The target is a long-chain-fatty-acid–CoA ligase from Rotaria, or possibly one domain of it. The site is a largely hydrophobic surface of helices, strands and loops, which a 74-residue minibinder meets with its second and third helices.

Target: MIHEIGSGMVHMGLKKSNETLVGIYASANVHYALLLYASWPFSFVPVGIYDSLGIDAVRYITKHANLKIIFADNMQRVKNLIEYRESTSTLETIVSLLEPSFSLIEQAKSKGIQLITYDELIKMGRNNPTEPQPPQPTDTALILYTSGTTGDPKGNIIISFFIIQAN

Starting binder: SPALEELSEELARLNRELADVEDDEDELLQRGARLVQLVQRAAAQGNEVEVMDQIQQAMRRSIDAMRRVRDRSQ

Predicted starting complex, target first:
Amino acid sequence: MIHEIGSGMVHMGLKKSNETLVGIYASANVHYALLLYASWPFSFVPVGIYDSLGIDAVRYITKHANLKIIFADNMQRVKNLIEYRESTSTLETIVSLLEPSFSLIEQAKSKGIQLITYDELIKMGRNNPTEPQPPQPTDTALILYTSGTTGDPKGNIIISFFIIQAN
Amino acid sequence: SPALEELSEELARLNRELADVEDDEDELLQRGARLVQLVQRAAAQGNEVEVMDQIQQAMRRSIDAMRRVRDRSQ
């Protein structure tokens, strides 16, 4: 499963690089942990996005981090990403951890956003496996934005792979 | 501060649990979710620097355990 998620992201067009950021707009649950473990073998950098940042900060982070893909764990978060998408946004894909409503699928399509499910991404990776590209010890492992970054984010928490060895 | 002490204690407990975890994927996912929760709490409190070593240790233990699970499923 972990390899399939990562391979699916590569198939969607993400480069195996520590410059590739993956948005996680979700509560800290087992799916969040799964996305961390799926990202790291391909040197992807998870970017945590959570509700306390406010919707304007979510929009800013998406554009400023050049996020092409964001995972969202519920329909309100999917709706937030669609409704506040600017024409200059790099966002191409929203992966819903739950099955999205038809209304949200139609709204995403009207904005040029591909809205897919978690199961669809796994199927893409299963059908298109690719080799990992493990990170270096000094590479970035996780980025979190702090509260109070609404409209003018600052204070990124950057956690490195200092101790992490590549396979 | 009391908030920092509580956070450090919870990270210490998580690190003990990660040291003794069996190579069970579901357990590793639950521990990883808890790690994310504690990292987010540290950021919200502004205490991330004070507990960074505990966070990095927990990440290392989680990744080592995940690697063992993957190798075993070969």

All structures here are computed, and every effect on binding is a judgement drawn from those models, not a measurement. Each variant is made from, and compared with, the best design so far. Substitutions are always in the binder.

## Variant 1

What is the net effect on binding of lysine in place of Leu29 and arginine in place of Gln56?

Prediction: A large net loss.

Leu29, in helix 2, normally nestles against the target's Val30, Ala33, Leu34 and Tyr37, while Gln56, in helix 3, grazes the target. The variant has no reliable placement. Charge probably suits the greasy patch poorly, though either substitution could be responsible.

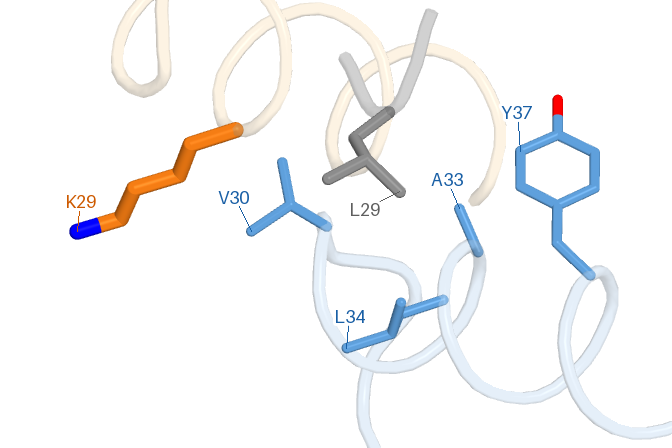
Lysine at 29, overlaid on the earlier pose near target Val30, Ala33, Leu34 and Tyr37, with the old side chain gray, the new orange and the target blue. In every panel, a dashed line is a polar contact in that particular model; the text goes by what most predictions agree on, which may be fewer bonds.

## Variant 2

Do aspartate in place of Gln37 and alanine in place of Ser62 favour binding or disfavour it?

Prediction: They strongly disfavour it.

Gln37 (helix 2) hydrogen-bonds to the backbone of target Ala28, and Ser62 (helix 3) rests on target Tyr37. The pose becomes uncertain, perhaps because the shorter aspartate cannot preserve that bond.

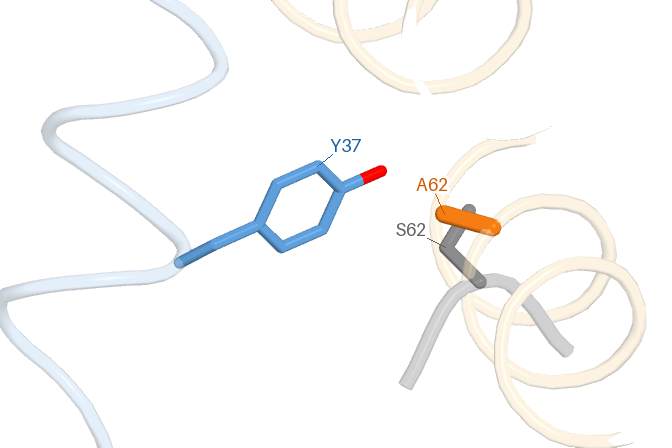
Alanine in place of Ser62, with target Tyr37.

## Variant 3

Is the variant with asparagine in place of Gly32 and tyrosine in place of Glu48 worth synthesizing for tighter binding?

Prediction: No, it probably binds far worse.

Gly32 (helix 2) skims target Ala33 and Tyr37; Glu48 (helix 3) lies against target Ile157. Both replacements add bulk, and crowding at either could explain why no dependable pose emerges.

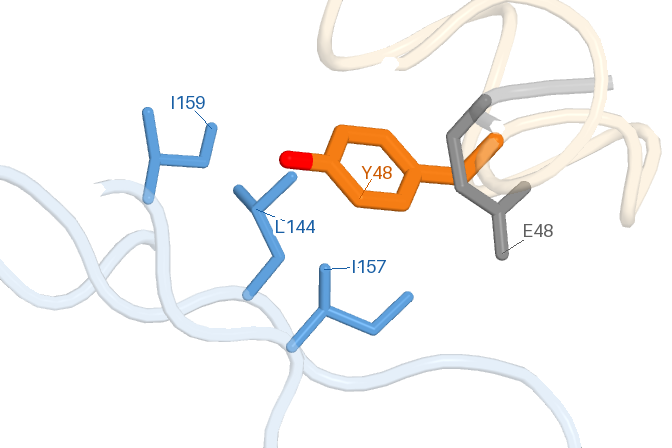
Tyrosine in place of Glu48, with target Leu144, Ile157 and Ile159.

## Variant 4

Does the binder hold the target more tightly with phenylalanine in place of Val39 and threonine in place of Ser62?

Prediction: No, binding is much weaker.

Val39, in helix 2, already meets target Leu144, and Ser62 meets target Tyr37. The variant cannot be placed with confidence. The ring may be too big, although the threonine's share is unknown.

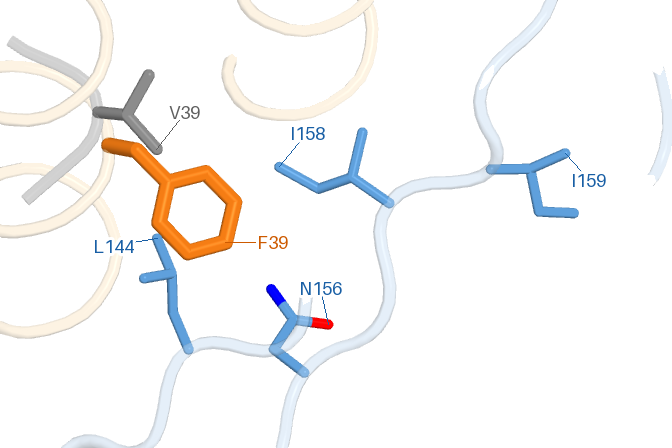
Phenylalanine in place of Val39, with target Leu144, Asn156, Ile158 and Ile159.

## Variant 5

Should glutamate in place of Leu28 be avoided?

Prediction: Yes, binding drops sharply.

Either side chain at this helix 2 position only brushes target Tyr37. However, the binder shifts, and its Leu29 loses contact with target Ala33. The leucine may help seat the helix.

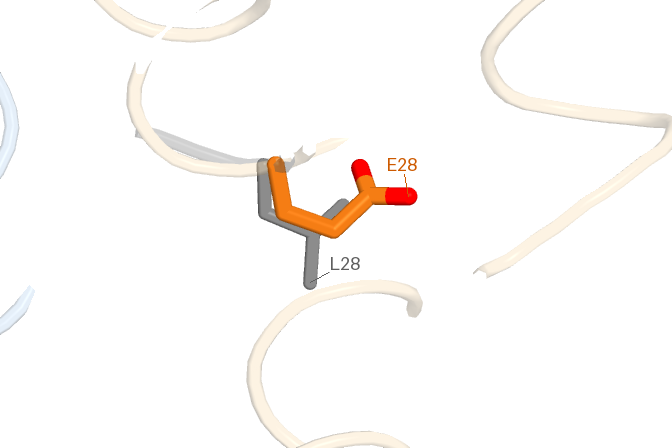
Glutamate in place of Leu28, with no target residue close enough to draw.

## Variant 6

What is the net effect of phenylalanine in place of Ala43 and leucine in place of Gln57?

Prediction: A large net loss in binding.

Ala43 (helix 2) sits against target Ile157, whereas Gln57 (helix 3) has no lasting target contact. No trustworthy pose remains, plausibly because a ring overfills the alanine's space.

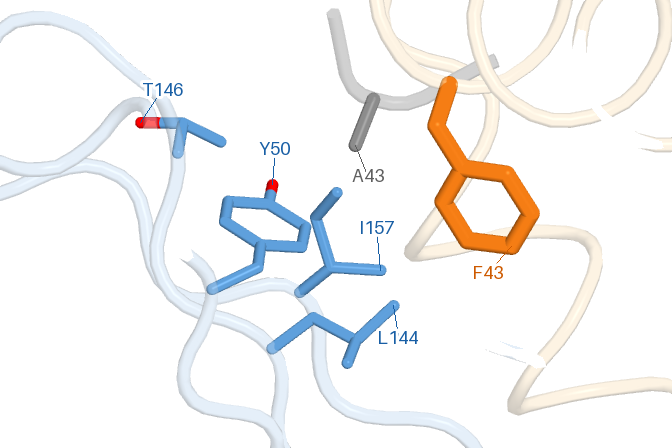
Phenylalanine at 43, overlaid on the earlier pose near target Tyr50, Leu144, Thr146 and Ile157.

## Variant 7

Does arginine in place of Gln30 favour binding or disfavour it?

Prediction: Neither, it seems.

Both long polar side chains merely graze target Val30 from helix 2, which may explain the tolerance. Binder Gln56 gains contact with target Ile163, to no clear benefit. The substitution is not kept.

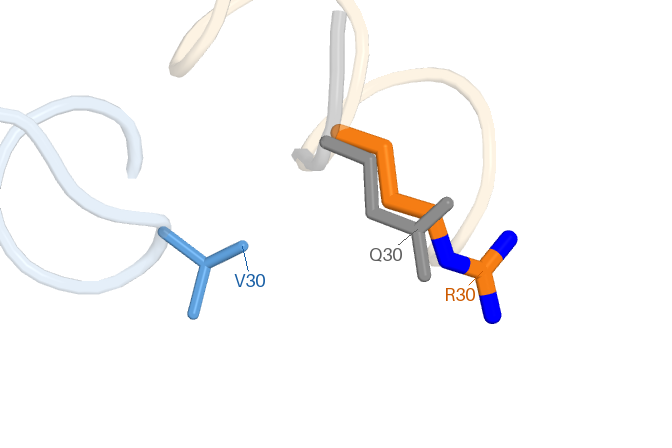
Arginine in place of Gln30, with target Val30.

## Variant 8

Is the variant with tyrosine in place of Gly32 and phenylalanine in place of Gln37 worth making?

Prediction: No, it probably binds much more weakly.

One ring arrives where glycine lay close to target Ala33 and Tyr37. The other cannot make glutamine's hydrogen bond to target Ala28. Either could account for the unresolved pose.

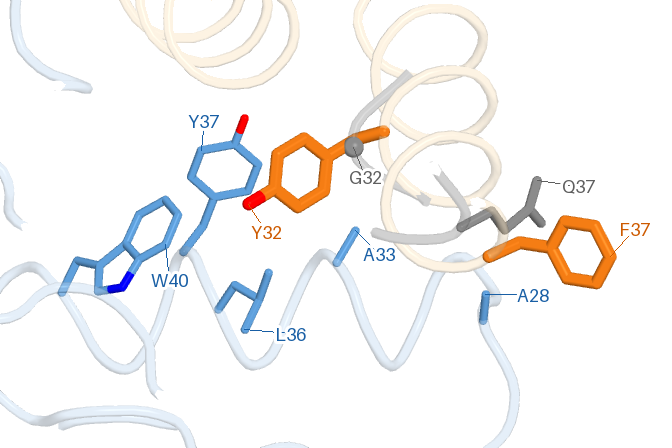
Tyrosine at 32 and phenylalanine at 37, with target Ala28, Ala33, Leu36, Tyr37 and Trp40.

## Variant 9

Is binding tighter with glutamate in place of Leu29 and serine in place of Gln37?

Prediction: No, it is far weaker.

The model finds no convincing placement. Leu29's patch around target Val30 and Leu34 may reject either charge, and serine may fall short of target Ala28. Neither position is tested alone.

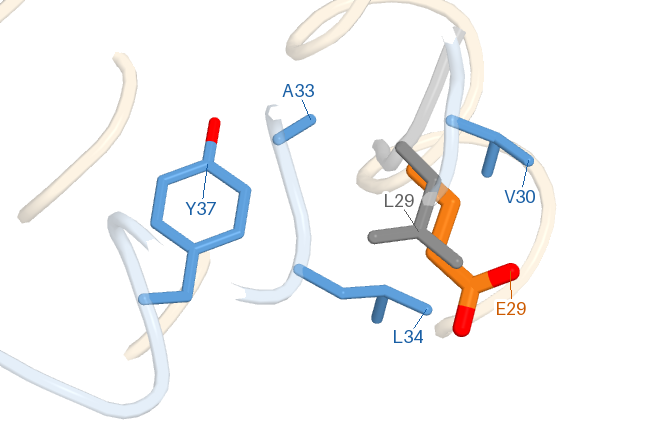
Glutamate in place of Leu29, with target Val30, Ala33, Leu34 and Tyr37.

## Variant 10

Should valine in place of Glu25 be avoided?

Prediction: Yes, binding falls steeply.

Glu25, early in helix 2, only just reaches target Ile2, yet with valine the pose is unreliable. The contacts do not explain this; valine's modest helix-forming tendency might contribute.

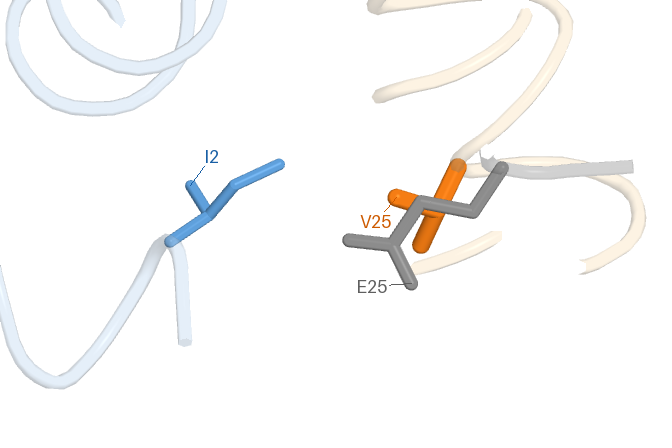
Valine in place of Glu25, with target Ile2.

## Variant 11

What is the net effect of glutamate in place of Val36?

Prediction: A large net loss in binding.

Val36 presses against target Ala28 and Tyr32 from the middle of helix 2. With glutamate there is no credible pose, probably because burying a carboxylate here costs it favourable contact with water.

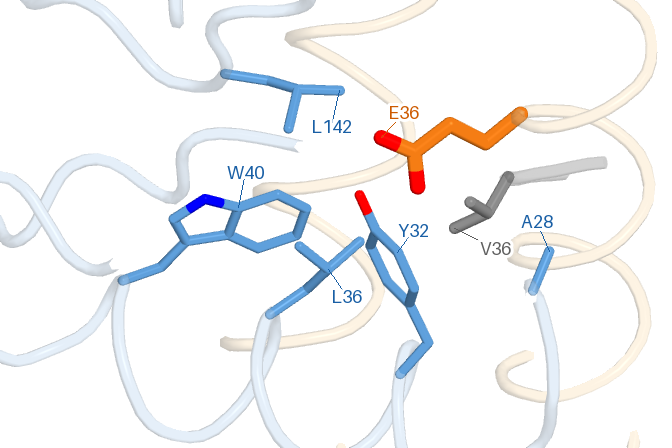
Glutamate at 36, overlaid on the earlier pose near target Ala28, Tyr32, Leu36, Trp40 and Leu142.

## Variant 12

Does alanine in place of Val39 favour binding or disfavour it?

Prediction: It strongly favours it.

Alanine keeps only a light touch on target Leu144, where valine was packed. In exchange, binder Val36 reaches target Leu36, and binder Gln56 hydrogen-bonds to target Ser160 and the backbone of target Phe162. Less bulk apparently lets the binder settle, consistent with the poor showing of the variant with phenylalanine here. This becomes the best design so far.

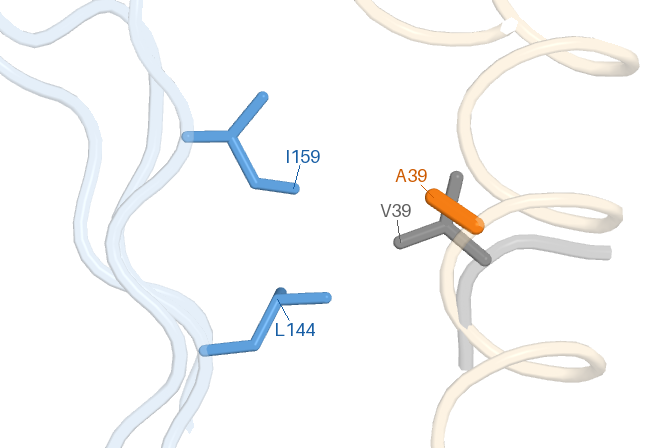
Alanine in place of Val39, with target Leu144 and Ile159.

## Variant 13

Is the variant with isoleucine in place of Gln57 and tyrosine in place of Arg60 worth synthesizing?

Prediction: No, it probably binds far worse.

Arg60, in helix 3, hydrogen-bonds to the backbone of target Phe161 and lies against that residue and target Ile163. Tyrosine trades these for target Ile164, which the new isoleucine also grazes. Binder Ala43 gains contact with target Ile157, but binder Glu48 loses it, Gln37 stops packing against target Ala28, and Gln56 loses its bond to target Phe162. The added hydrophobic contact seems a poor exchange, so Variant 12 stays.

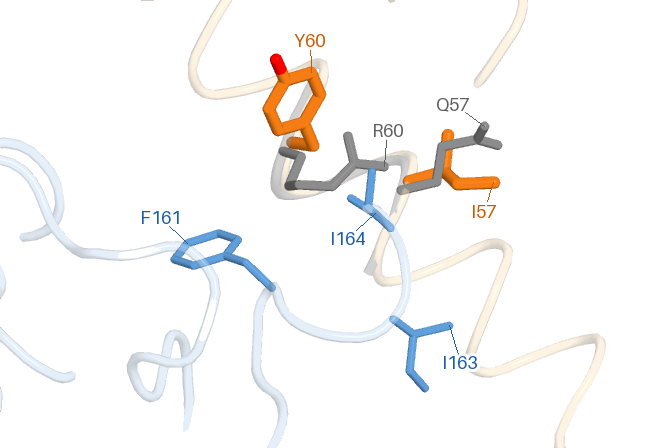
Tyrosine at 60 and isoleucine at 57, with target Phe161, Ile163 and Ile164.

## Variant 14

Is binding tighter with proline in place of both Ala19 and Asp53?

Prediction: Yes, it is tighter.

Position 19, in helix 1, makes no steady target contact either way. In helix 3, Pro53 rests on target Ile163, which aspartate only skimmed, and binder Arg60 gains contact with target Phe162. Proline often disrupts helices, but its nonpolar ring may suit the isoleucine better than a charge does. The prolines are not tested separately, and both carry forward.

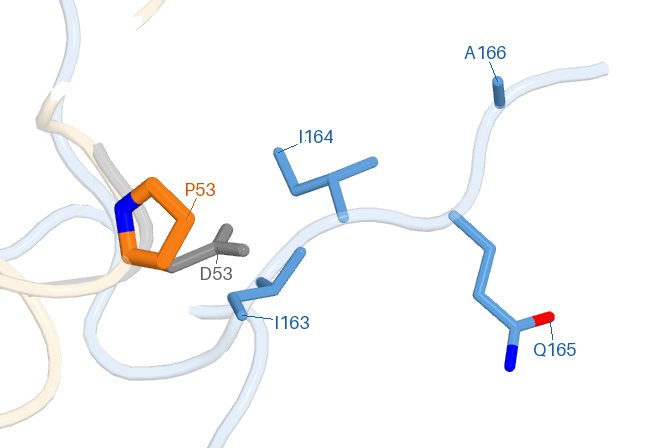
Proline in place of Asp53, with target Ile163, Ile164, Gln165 and Ala166.

## Variant 15

Should phenylalanine in place of Arg31 and methionine in place of Ile63 be avoided?

Prediction: No, together they boost binding.

Phe31 (helix 2) brushes target Tyr37, where arginine had no steady contact. Met63 (helix 3) keeps isoleucine's partners, target Trp40 and Phe161. Binder Met66 exchanges target Pro41 for Ile2, and binder Leu28 stops packing against target Tyr37. Flexible methionine may fit the rings better, but the contacts single out no cause. Both substitutions join the best design so far.

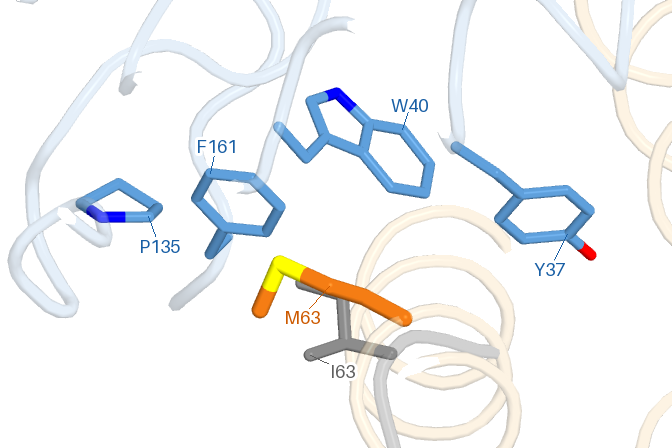
Methionine in place of Ile63, with target Tyr37, Trp40, Pro135 and Phe161.

## Variant 16

What is the net effect of glutamine in place of Glu25 and serine in place of Arg60?

Prediction: No net effect on binding.

Glutamine preserves the contact with target Ile2. Serine gives up arginine's packing against target Phe161 and Phe162 but retains the hydrogen bond to the Phe161 backbone. That bond, missing with tyrosine, may matter more than the packing. Neither substitution is kept.

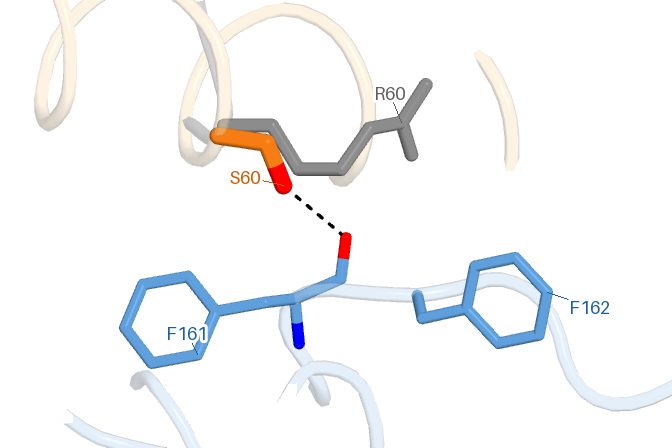
Serine in place of Arg60, with target Phe161 and Phe162.

## Variant 17

Does lysine in place of Gln40 favour binding or disfavour it?

Prediction: Apparently neither.

Gln40, in helix 2, leans on target Tyr50. Lysine instead forms a salt bridge with target Asp51 and lies against target Leu144. Gains and losses may cancel, and the glutamine stays.

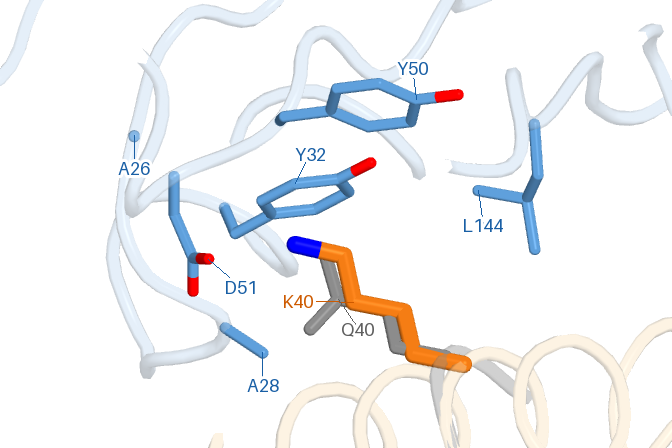
Lysine in place of Gln40, with target Ala26, Ala28, Tyr32, Tyr50, Asp51 and Leu144.

## What this target wants

The best design overall is Variant 15, carrying Pro19, Phe31, Ala39, Pro53 and Met63. Its modelled interface is confident, and it is predicted to bind far better than the starting design.

Final binder: SPALEELSEELARLNRELPDVEDDEDELLQFGARLVQLAQRAAAQGNEVEVMPQIQQAMRRSMDAMRRVRDRSQ

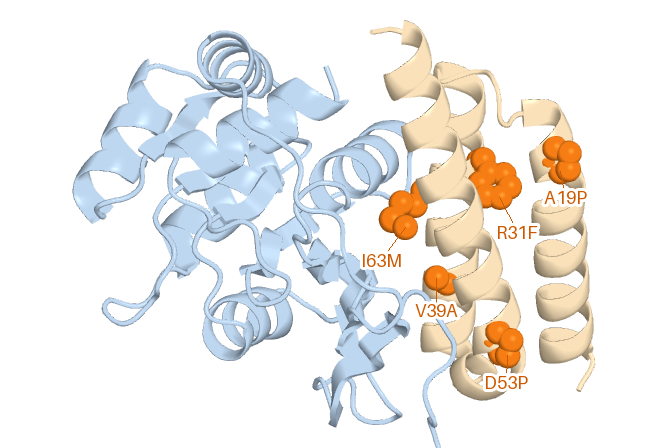
The final complex, with the target pale blue, the binder pale orange and side chains that differ from the start as orange spheres.

On binder helix 2, the predictions favour nonpolar Leu29 and Val36 against the target's helical surface, Leu28 beside target Tyr37, and glutamine at 37 bonding to target Ala28. The clearest gain comes from a small side chain at 39, facing target Leu144.

On binder helix 3, they favour Gln56 and a residue at 60 that can hydrogen-bond, both engaging the target's backbone from Ser160 to Ile163. Nonpolar packing surrounds them: binder Pro53 on target Ile163, Met59 and Met63 on target Trp40, and Met66 on target Ile2 and Tyr37. Positions 30 and 40 tolerate the positive charges tried.

The predictions argue against glutamate at binder positions 28 or 36 and valine at 25. On the weaker evidence of paired substitutions, they also discourage charge at 29, replacing Gln37, tyrosine at 60 and extra bulk at 32, 39 or 43.